The target was a bacterial glycine-tRNA ligase, with this sequence: MTVAVLPLVKKDGIAEVAKELELSLREEFTTFFDLSGAIGRRYRRMDEIGTPYCITVDYQSLDDRTVTLRYRDSMEQVRIGMDEIVSAIKEANKNYKRVEK

The starting minibinder had this sequence: QNPVSDEEEEDLIEEAADELEEEMKKEGVKVNKKLSYIIKNGFIQLVAALEDGNENYRERVEEALARVLDPKNAKKYADKIIERGEELYDEINQ

A model of the two together, with the target as the first chain:
Amino acid sequence: MTVAVLPLVKKDGIAEVAKELELSLREEFTTFFDLSGAIGRRYRRMDEIGTPYCITVDYQSLDDRTVTLRYRDSMEQVRIGMDEIVSAIKEANKNYKRVEK
Amino acid sequence: QNPVSDEEEEDLIEEAADELEEEMKKEGVKVNKKLSYIIKNGFIQLVAALEDGNENYRERVEEALARVLDPKNAKKYADKIIERGEELYDEINQ
């Protein structure tokens, strides 16, 4: 199951936090890491290649270790703690298989 | 008709954030790095949310500002970020 890890911007320490997070998530998931272009355009690219989840590390993440989780199918985003990512995605995967065709 | 480049989008967002910070300073608000980051985060995420058709980000901008500003200023400047961000969205996608 594939998870994209996306820094909001390239600067101010955000990309470094995002890379560290991406490496830790590789223990549980296949991950992509992408810095190219504006965040909304990256969401479009992930949707086009079928990536079901995007984790975005933003300026708030630096303050409180939260991230946003974007669901491809609904385009909804929720804010969760970094320590909740694995469980949130595993739970979403159970629901995803249930809705399959 | 001509979508802006990623660099142009970044410049427009930076300019909008700088303008709001300047307005806040003229109104007596102390703008430090933390507040500046909240403002930039707000503009970037609002434009992305509008591209997705999400309307729930308005309350998140106000919540973020309320972490460092009193409630009246948090609402006031969240409304300004939202108004200017909608204009940015139109400029970027025109």

All structures here were computed, and every binding outcome was predicted from their interfaces rather than measured.

The first step combined Lys34Ile, Glu51Asn and Asp52Leu in the binder's second helix. In prediction, the variant looked like a far worse binder than the starting design. No reliable complex emerged. The original residues had all formed salt bridges to the target: Lys34 to Asp63, Glu51 to Arg44, and Asp52 to Arg44 and Arg70. Removing these complementary charges together was a plausible cause, and the starting sequence remained the working design.

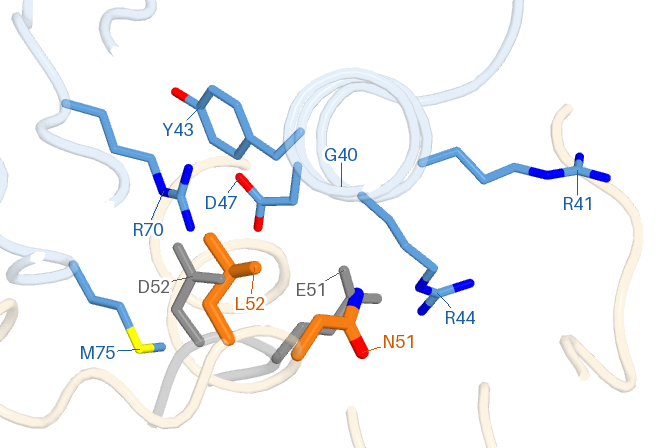
Asp52Leu and Glu51Asn near the target's Arg44, Arg70 and Met75, with old side chains gray, new ones orange and target residues blue. Throughout, dashed lines are the polar contacts of just the one model drawn; a bond that most other predictions lack is treated as absent in the text.

Binding was next evaluated for Glu9Tyr, Asn41His and Gln45Glu, which were predicted to hurt it severely. In the first helix, Tyr9 still touched the target but gave up the salt bridge to its Arg41. In the second, His41 preserved a hydrogen bond to the backbone of target Tyr59, while Glu45 replaced a hydrogen bond to target Asp58 with a meeting of negative charges. Poorer charge matching probably contributed, and the swaps were dropped.

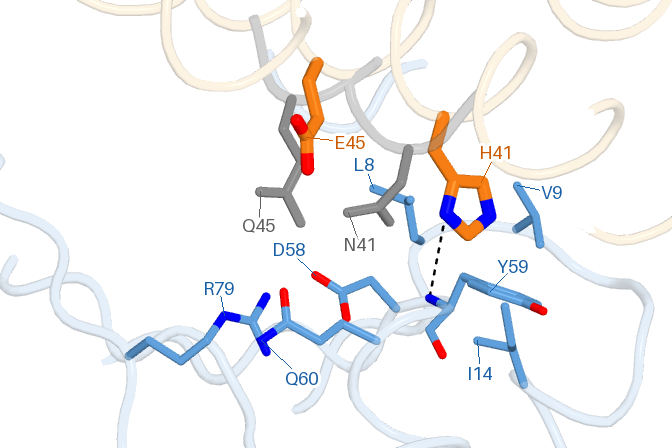
Asn41His and Gln45Glu beside the target's Leu8, Asp58 and Tyr59.

With Tyr37Leu, Ile44Thr and Ala48Tyr, all in the second helix, the complex was expected to form far less readily. The model could not place this variant with confidence. Tyr37 had rested against the target's Asp12 and Tyr59, and Ile44 against its Leu8, while Ala48 only grazed its Ile39, Gly40 and Tyr43. Shrinking two packing residues while enlarging a small one may have spoiled the fit. None was kept.

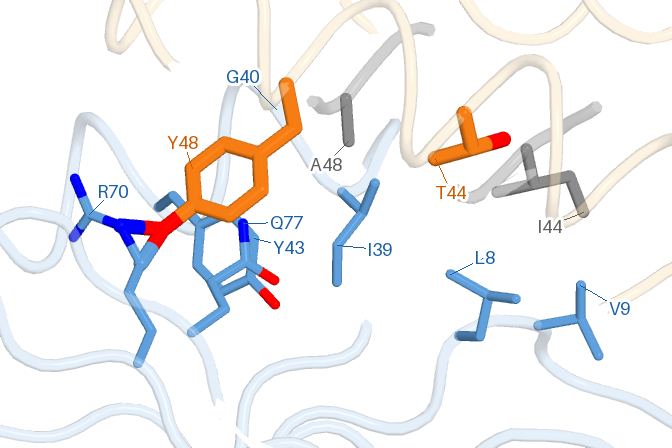
Ala48Tyr and Ile44Thr near the target's Leu8, Ile39, Gly40 and Tyr43.

Under Gln45Lys and Glu51Leu, the predicted affinity hardly moved. Lys45 formed a salt bridge with target Asp58 and leaned on Leu8, but also approached the positive Arg79. Leu51 surrendered its salt bridge to target Arg44, retaining a backbone hydrogen bond there and packing against target Arg41. The binder's Lys34 lost its salt bridge too. Gains and losses may have cancelled, and the working design stayed unchanged.

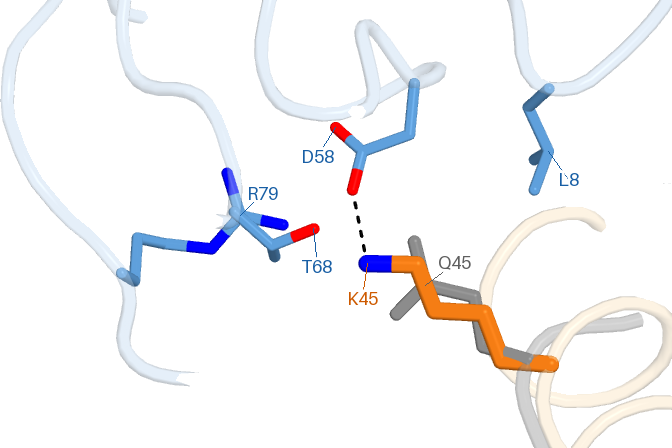
Gln45Lys among the target's Leu8, Asp58 and Arg79.

The Lys34Tyr, Asn41Tyr and Gln45Tyr variant looked, by computation, like a much weaker binder than the working design. It found no dependable binding position. The replaced residues had made polar contacts along one helical face, to the target's Asp63, Tyr59 backbone and Asp58, respectively. Tyrosine can form hydrogen bonds, but its large, rigid ring was unlikely to reproduce that geometry. The variant was set aside.

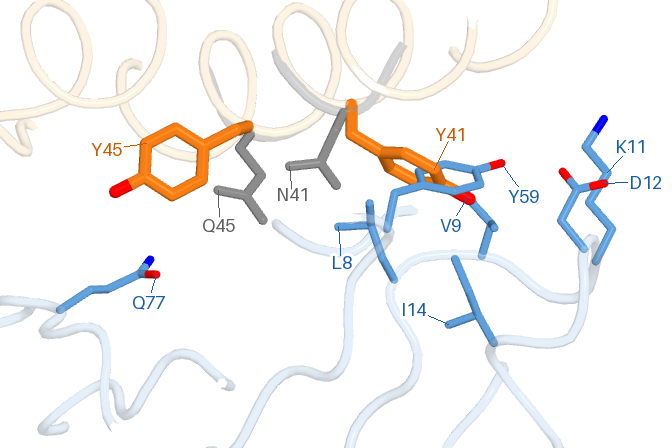
Asn41Tyr and Gln45Tyr, laid onto the earlier design's pose, near the target's Leu8, Val9 and Tyr59.

The next step tested Tyr37Asn, Lys40Glu and, in the third helix, Arg60Lys, which together hurt predicted binding. Asn37 still touched target Tyr59 but no longer Asp12. Glu40 left Tyr59 for a salt bridge with target Lys11, while the binder's Glu14 lost its own bridge to that lysine. Lys60, like the arginine, merely brushed target Gln77. The binder's Asn41 also lost its hydrogen bond to Tyr59, so a weaker hold there may have outweighed new contacts from the first helix. These swaps were discarded.

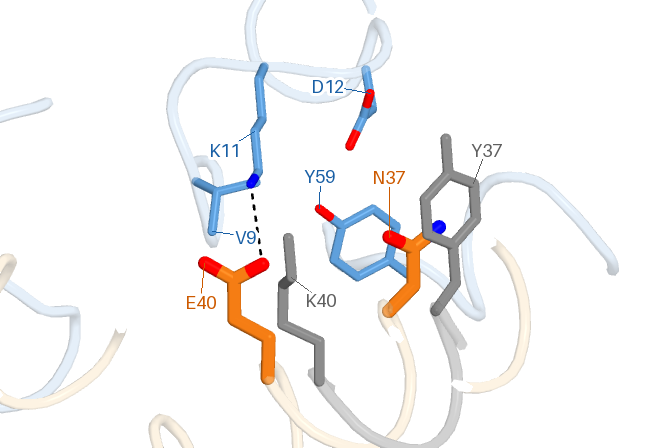
Lys40Glu and Tyr37Asn near the target's Lys11, Asp12 and Tyr59.

After Val4Thr, Asp6Tyr and Arg67Tyr, the complex was predicted to form much less readily. No trustworthy arrangement was found. Near the binder's amino terminus, Val4 had made a backbone hydrogen bond to target Arg41, and Asp6 a salt bridge to the same residue. In the third helix, Arg67 had paired with target Asp63. Losing charge pairs at opposite ends of the interface offered one explanation, and the working design stood.

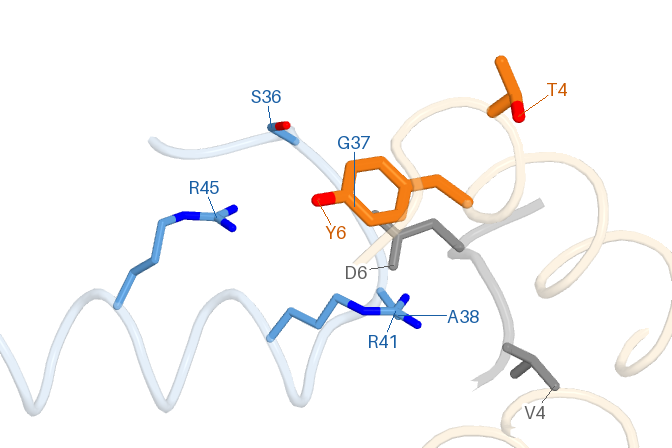
Asp6Tyr and Val4Thr near the target's Gly37, Ala38 and Arg41.

Under Tyr37His, Asn41Asp and Tyr57Met, the predicted affinity moved upward. His37 kept the packing on target Tyr59 and added hydrogen bonds to its backbone and to Asp63. Asp41 reached the backbones of the target's Tyr59 and Gln60, as well as the Gln60 side chain. Carboxylates readily accept hydrogen bonds from backbone amides, which may have offset the repulsion from nearby target Asp58. Met57 only skimmed target Gln77, and the binder's Gln45 turned from Asp58 toward Tyr43. The richer polar network was the likeliest benefit, although no swap was tested alone. All three entered the working design.

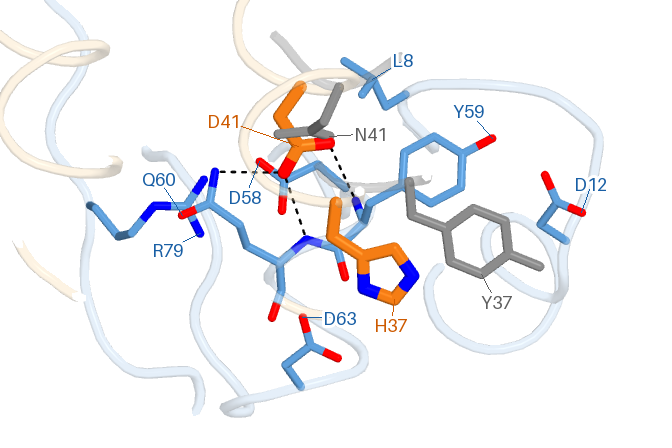
Asn41Asp and Tyr37His beside the target's Asp58, Tyr59, Gln60 and Asp63.

The Glu14Tyr and Lys40Trp variant was modelled as a worse binder than this working design. Tyr14, in the first helix, traded a salt bridge with target Lys11 for glancing contact. Trp40 lay against target Tyr59 as the lysine had, but the binder's His37 lost its hydrogen bonds to Tyr59 and Asp63. The added bulk apparently did not repay the lost polar contacts, and neither swap was retained.

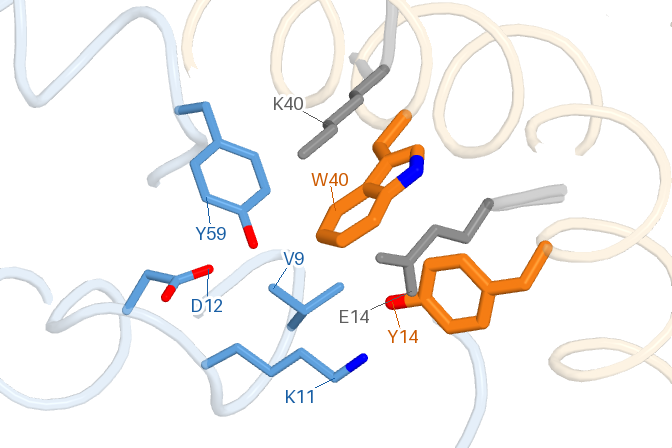
Glu14Tyr and Lys40Trp near the target's Val9, Lys11 and Tyr59.

Binding was then evaluated for Ile38Leu, Asp41Phe and Arg67Phe, with a steep predicted loss. The variant yielded no convincing complex. All three original residues had met target Gln60, Ile38 by packing and the others by hydrogen bonding, and Arg67 had also paired with target Asp64. Phenylalanine side chains could supply neither these hydrogen bonds nor the charge, which probably mattered. The working design was left as it was.

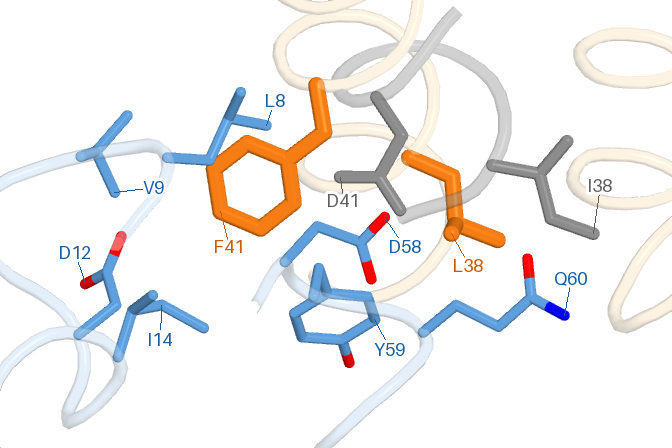
Asp41Phe and Ile38Leu near the target's Asp58, Tyr59 and Gln60.

If the binder underwent Glu14Met, Asp41Thr and Gln45Leu, its complex was expected to form far less readily. Met14 touched target Val9 instead of pairing with Lys11. Thr41 packed only on target Leu8, abandoning Tyr59 and Gln60, and Leu45 could not make glutamine's hydrogen bonds to the target's Tyr43 and Gln77. The binder shifted, and its His37 lost its hydrogen bonds as well. This suggested that the polar contacts had helped position the helix. The swaps were rejected.

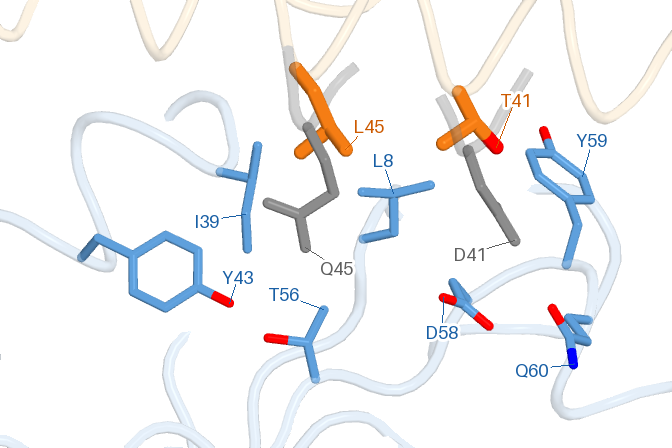
Asp41Thr and Gln45Leu among the target's Leu8, Tyr43, Tyr59 and Gln60.

Under Asp11Glu in the first helix and Ile82Ala in the fourth, the computed affinity rose. Neither position made steady contact with the target, before or after. Elsewhere, the binder's Asp41 and Met57 gained packing on the target's Leu8 and Gln77, respectively, while its Arg60 lost a hydrogen bond to the Gln77 backbone. The contacts did not clearly explain the gain. Both swaps joined the working design.

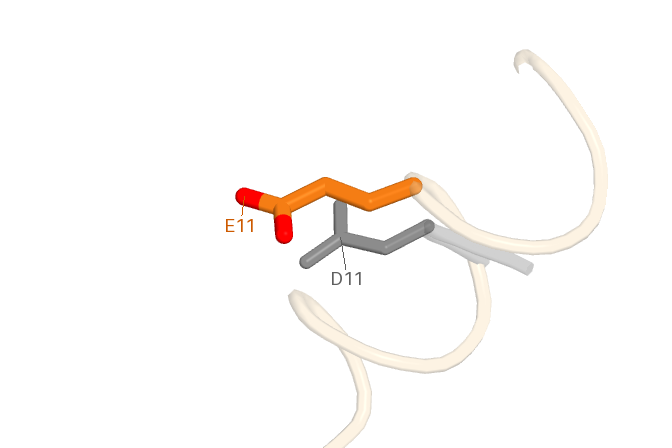
Asp11Glu, with no target residue close enough to be drawn.

The Glu10Phe, Lys40Tyr and Gln45Met variant looked like a far poorer binder in prediction. Phe10 packed on the target's Gly37 and Ala38, where glutamate had not, and Tyr40 added target Val9 to its contact with Tyr59. Met45, however, lost the hydrogen bonds to the target's Tyr43 and Gln77, and the binder's His37 let go of the Tyr59 backbone. Extra packing again seemed a poor exchange for polar contacts, and nothing was carried forward.

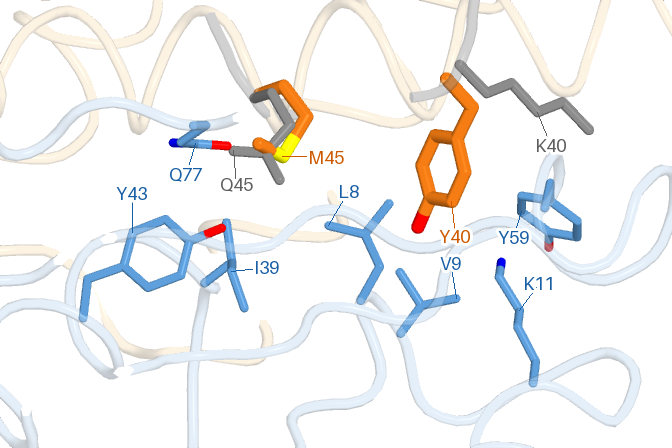
Gln45Met and Lys40Tyr near the target's Val9, Tyr43, Tyr59 and Gln77.

Another step examined Lys34His, Asp41Ser and Asp52Glu, which lowered predicted binding. His34 gained a hydrogen bond to target Asp63, and Glu52 kept the salt bridge to target Arg70 while packing on Tyr43 and Met75. The shorter Ser41 still bonded to the backbone of target Tyr59 but lost Gln60 entirely. That loss was the most evident cost, even though serine removed the repulsion from target Asp58. The working design was retained.

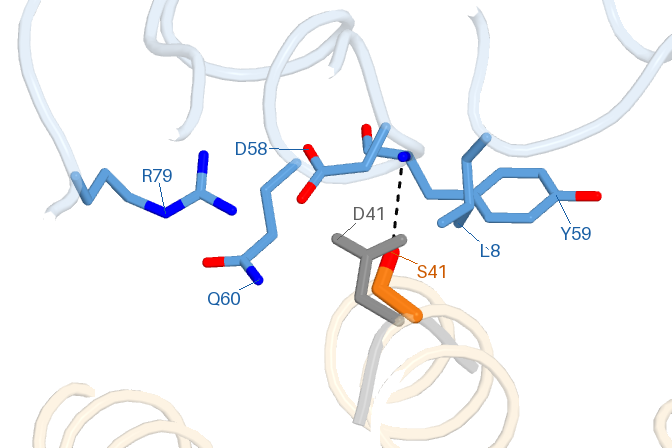
Asp41Ser beside the target's Asp58, Tyr59 and Gln60.

With Asp6Ala and Glu10Ile in the first helix, the complex was predicted to form about as readily as before. Ala6 stayed against target Gly37 but lost the salt bridge to target Arg41, while Ile10 gained hydrophobic contact with target Val9. Either the effects balanced or both were small. Neither swap was adopted.

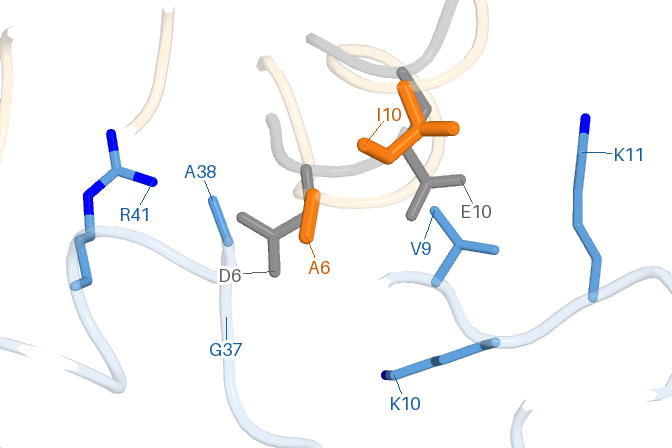
Asp6Ala and Glu10Ile near the target's Val9, Gly37, Ala38 and Arg41.

Under Glu10Ile, Ile44His and Arg60Lys, the modelled affinity moved upward. This time Ile10 settled on the target's Gly37 and Ala38. His44 kept the contact with target Leu8 and extended it to Val9, and Lys60 formed a hydrogen bond to the backbone of target Gln77. The binder's Glu14 also gained a hydrogen bond to target Tyr59. Broader packing with the central hydrogen bonds intact may have helped. Since Glu10Ile and Arg60Lys had each appeared earlier in sets that brought no gain, the credit belonged to the combination, which became the working design.

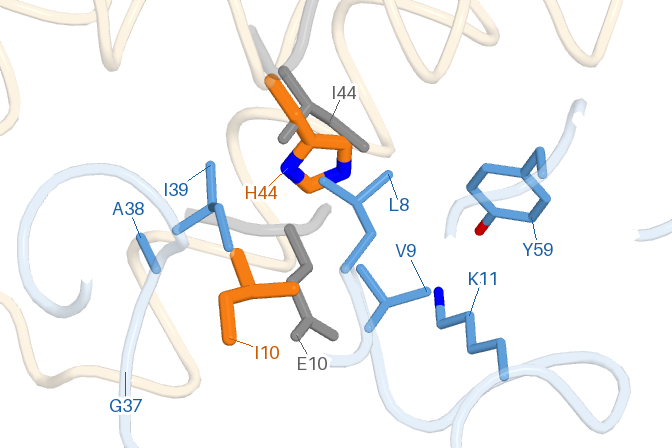
Ile44His and Glu10Ile near the target's Leu8, Val9, Gly37 and Ala38.

This was the best design overall, with a confidently modelled interface and far better predicted binding than the start. It carried Glu10Ile, Asp11Glu, Tyr37His, Asn41Asp, Ile44His, Tyr57Met, Arg60Lys and Ile82Ala.

Its sequence was: QNPVSDEEEIELIEEAADELEEEMKKEGVKVNKKLSHIIKDGFHQLVAALEDGNENMREKVEEALARVLDPKNAKKYADKIAERGEELYDEINQ

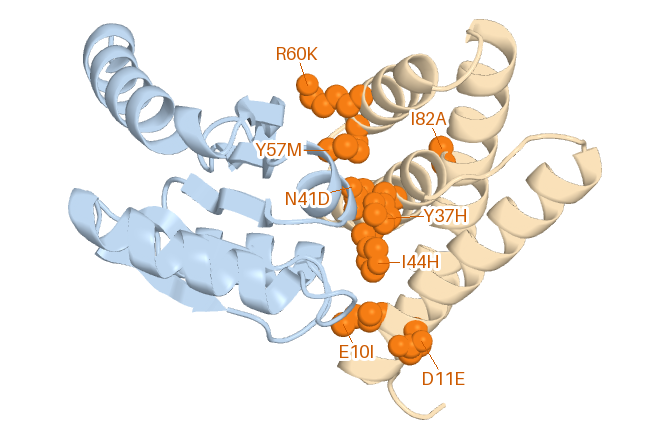
The whole final complex, with the target pale blue, the binder pale orange and the side chains that differ from the start as orange spheres.

For this target, the predictions favored a second helix anchored by well-placed polar side chains: histidine at binder position 37 for the target's Tyr59 and Asp63, aspartate at 41 for Tyr59 and Gln60, and glutamine at 45 for Tyr43 and Gln77. They also favored acidic residues at binder positions 14 and 52, facing the target's Lys11 and Arg70, whereas the charges at 6 and 51 could be lost in some combinations. Around this core, the preferred design used Ile10 and His44 to pack on target loops, Lys40 to rest on target Tyr59, and Met57 and Lys60 to meet target Gln77.

The predictions disfavored sets that put aromatic residues at binder positions 40, 41 or 67, put hydrophobic residues at 45, or removed several salt bridges at once. Because swaps always came in groups, these preferences were inferences, but they pointed the same way: added packing was favored when the hydrogen bonds around the target's Tyr59 and Gln60 were preserved.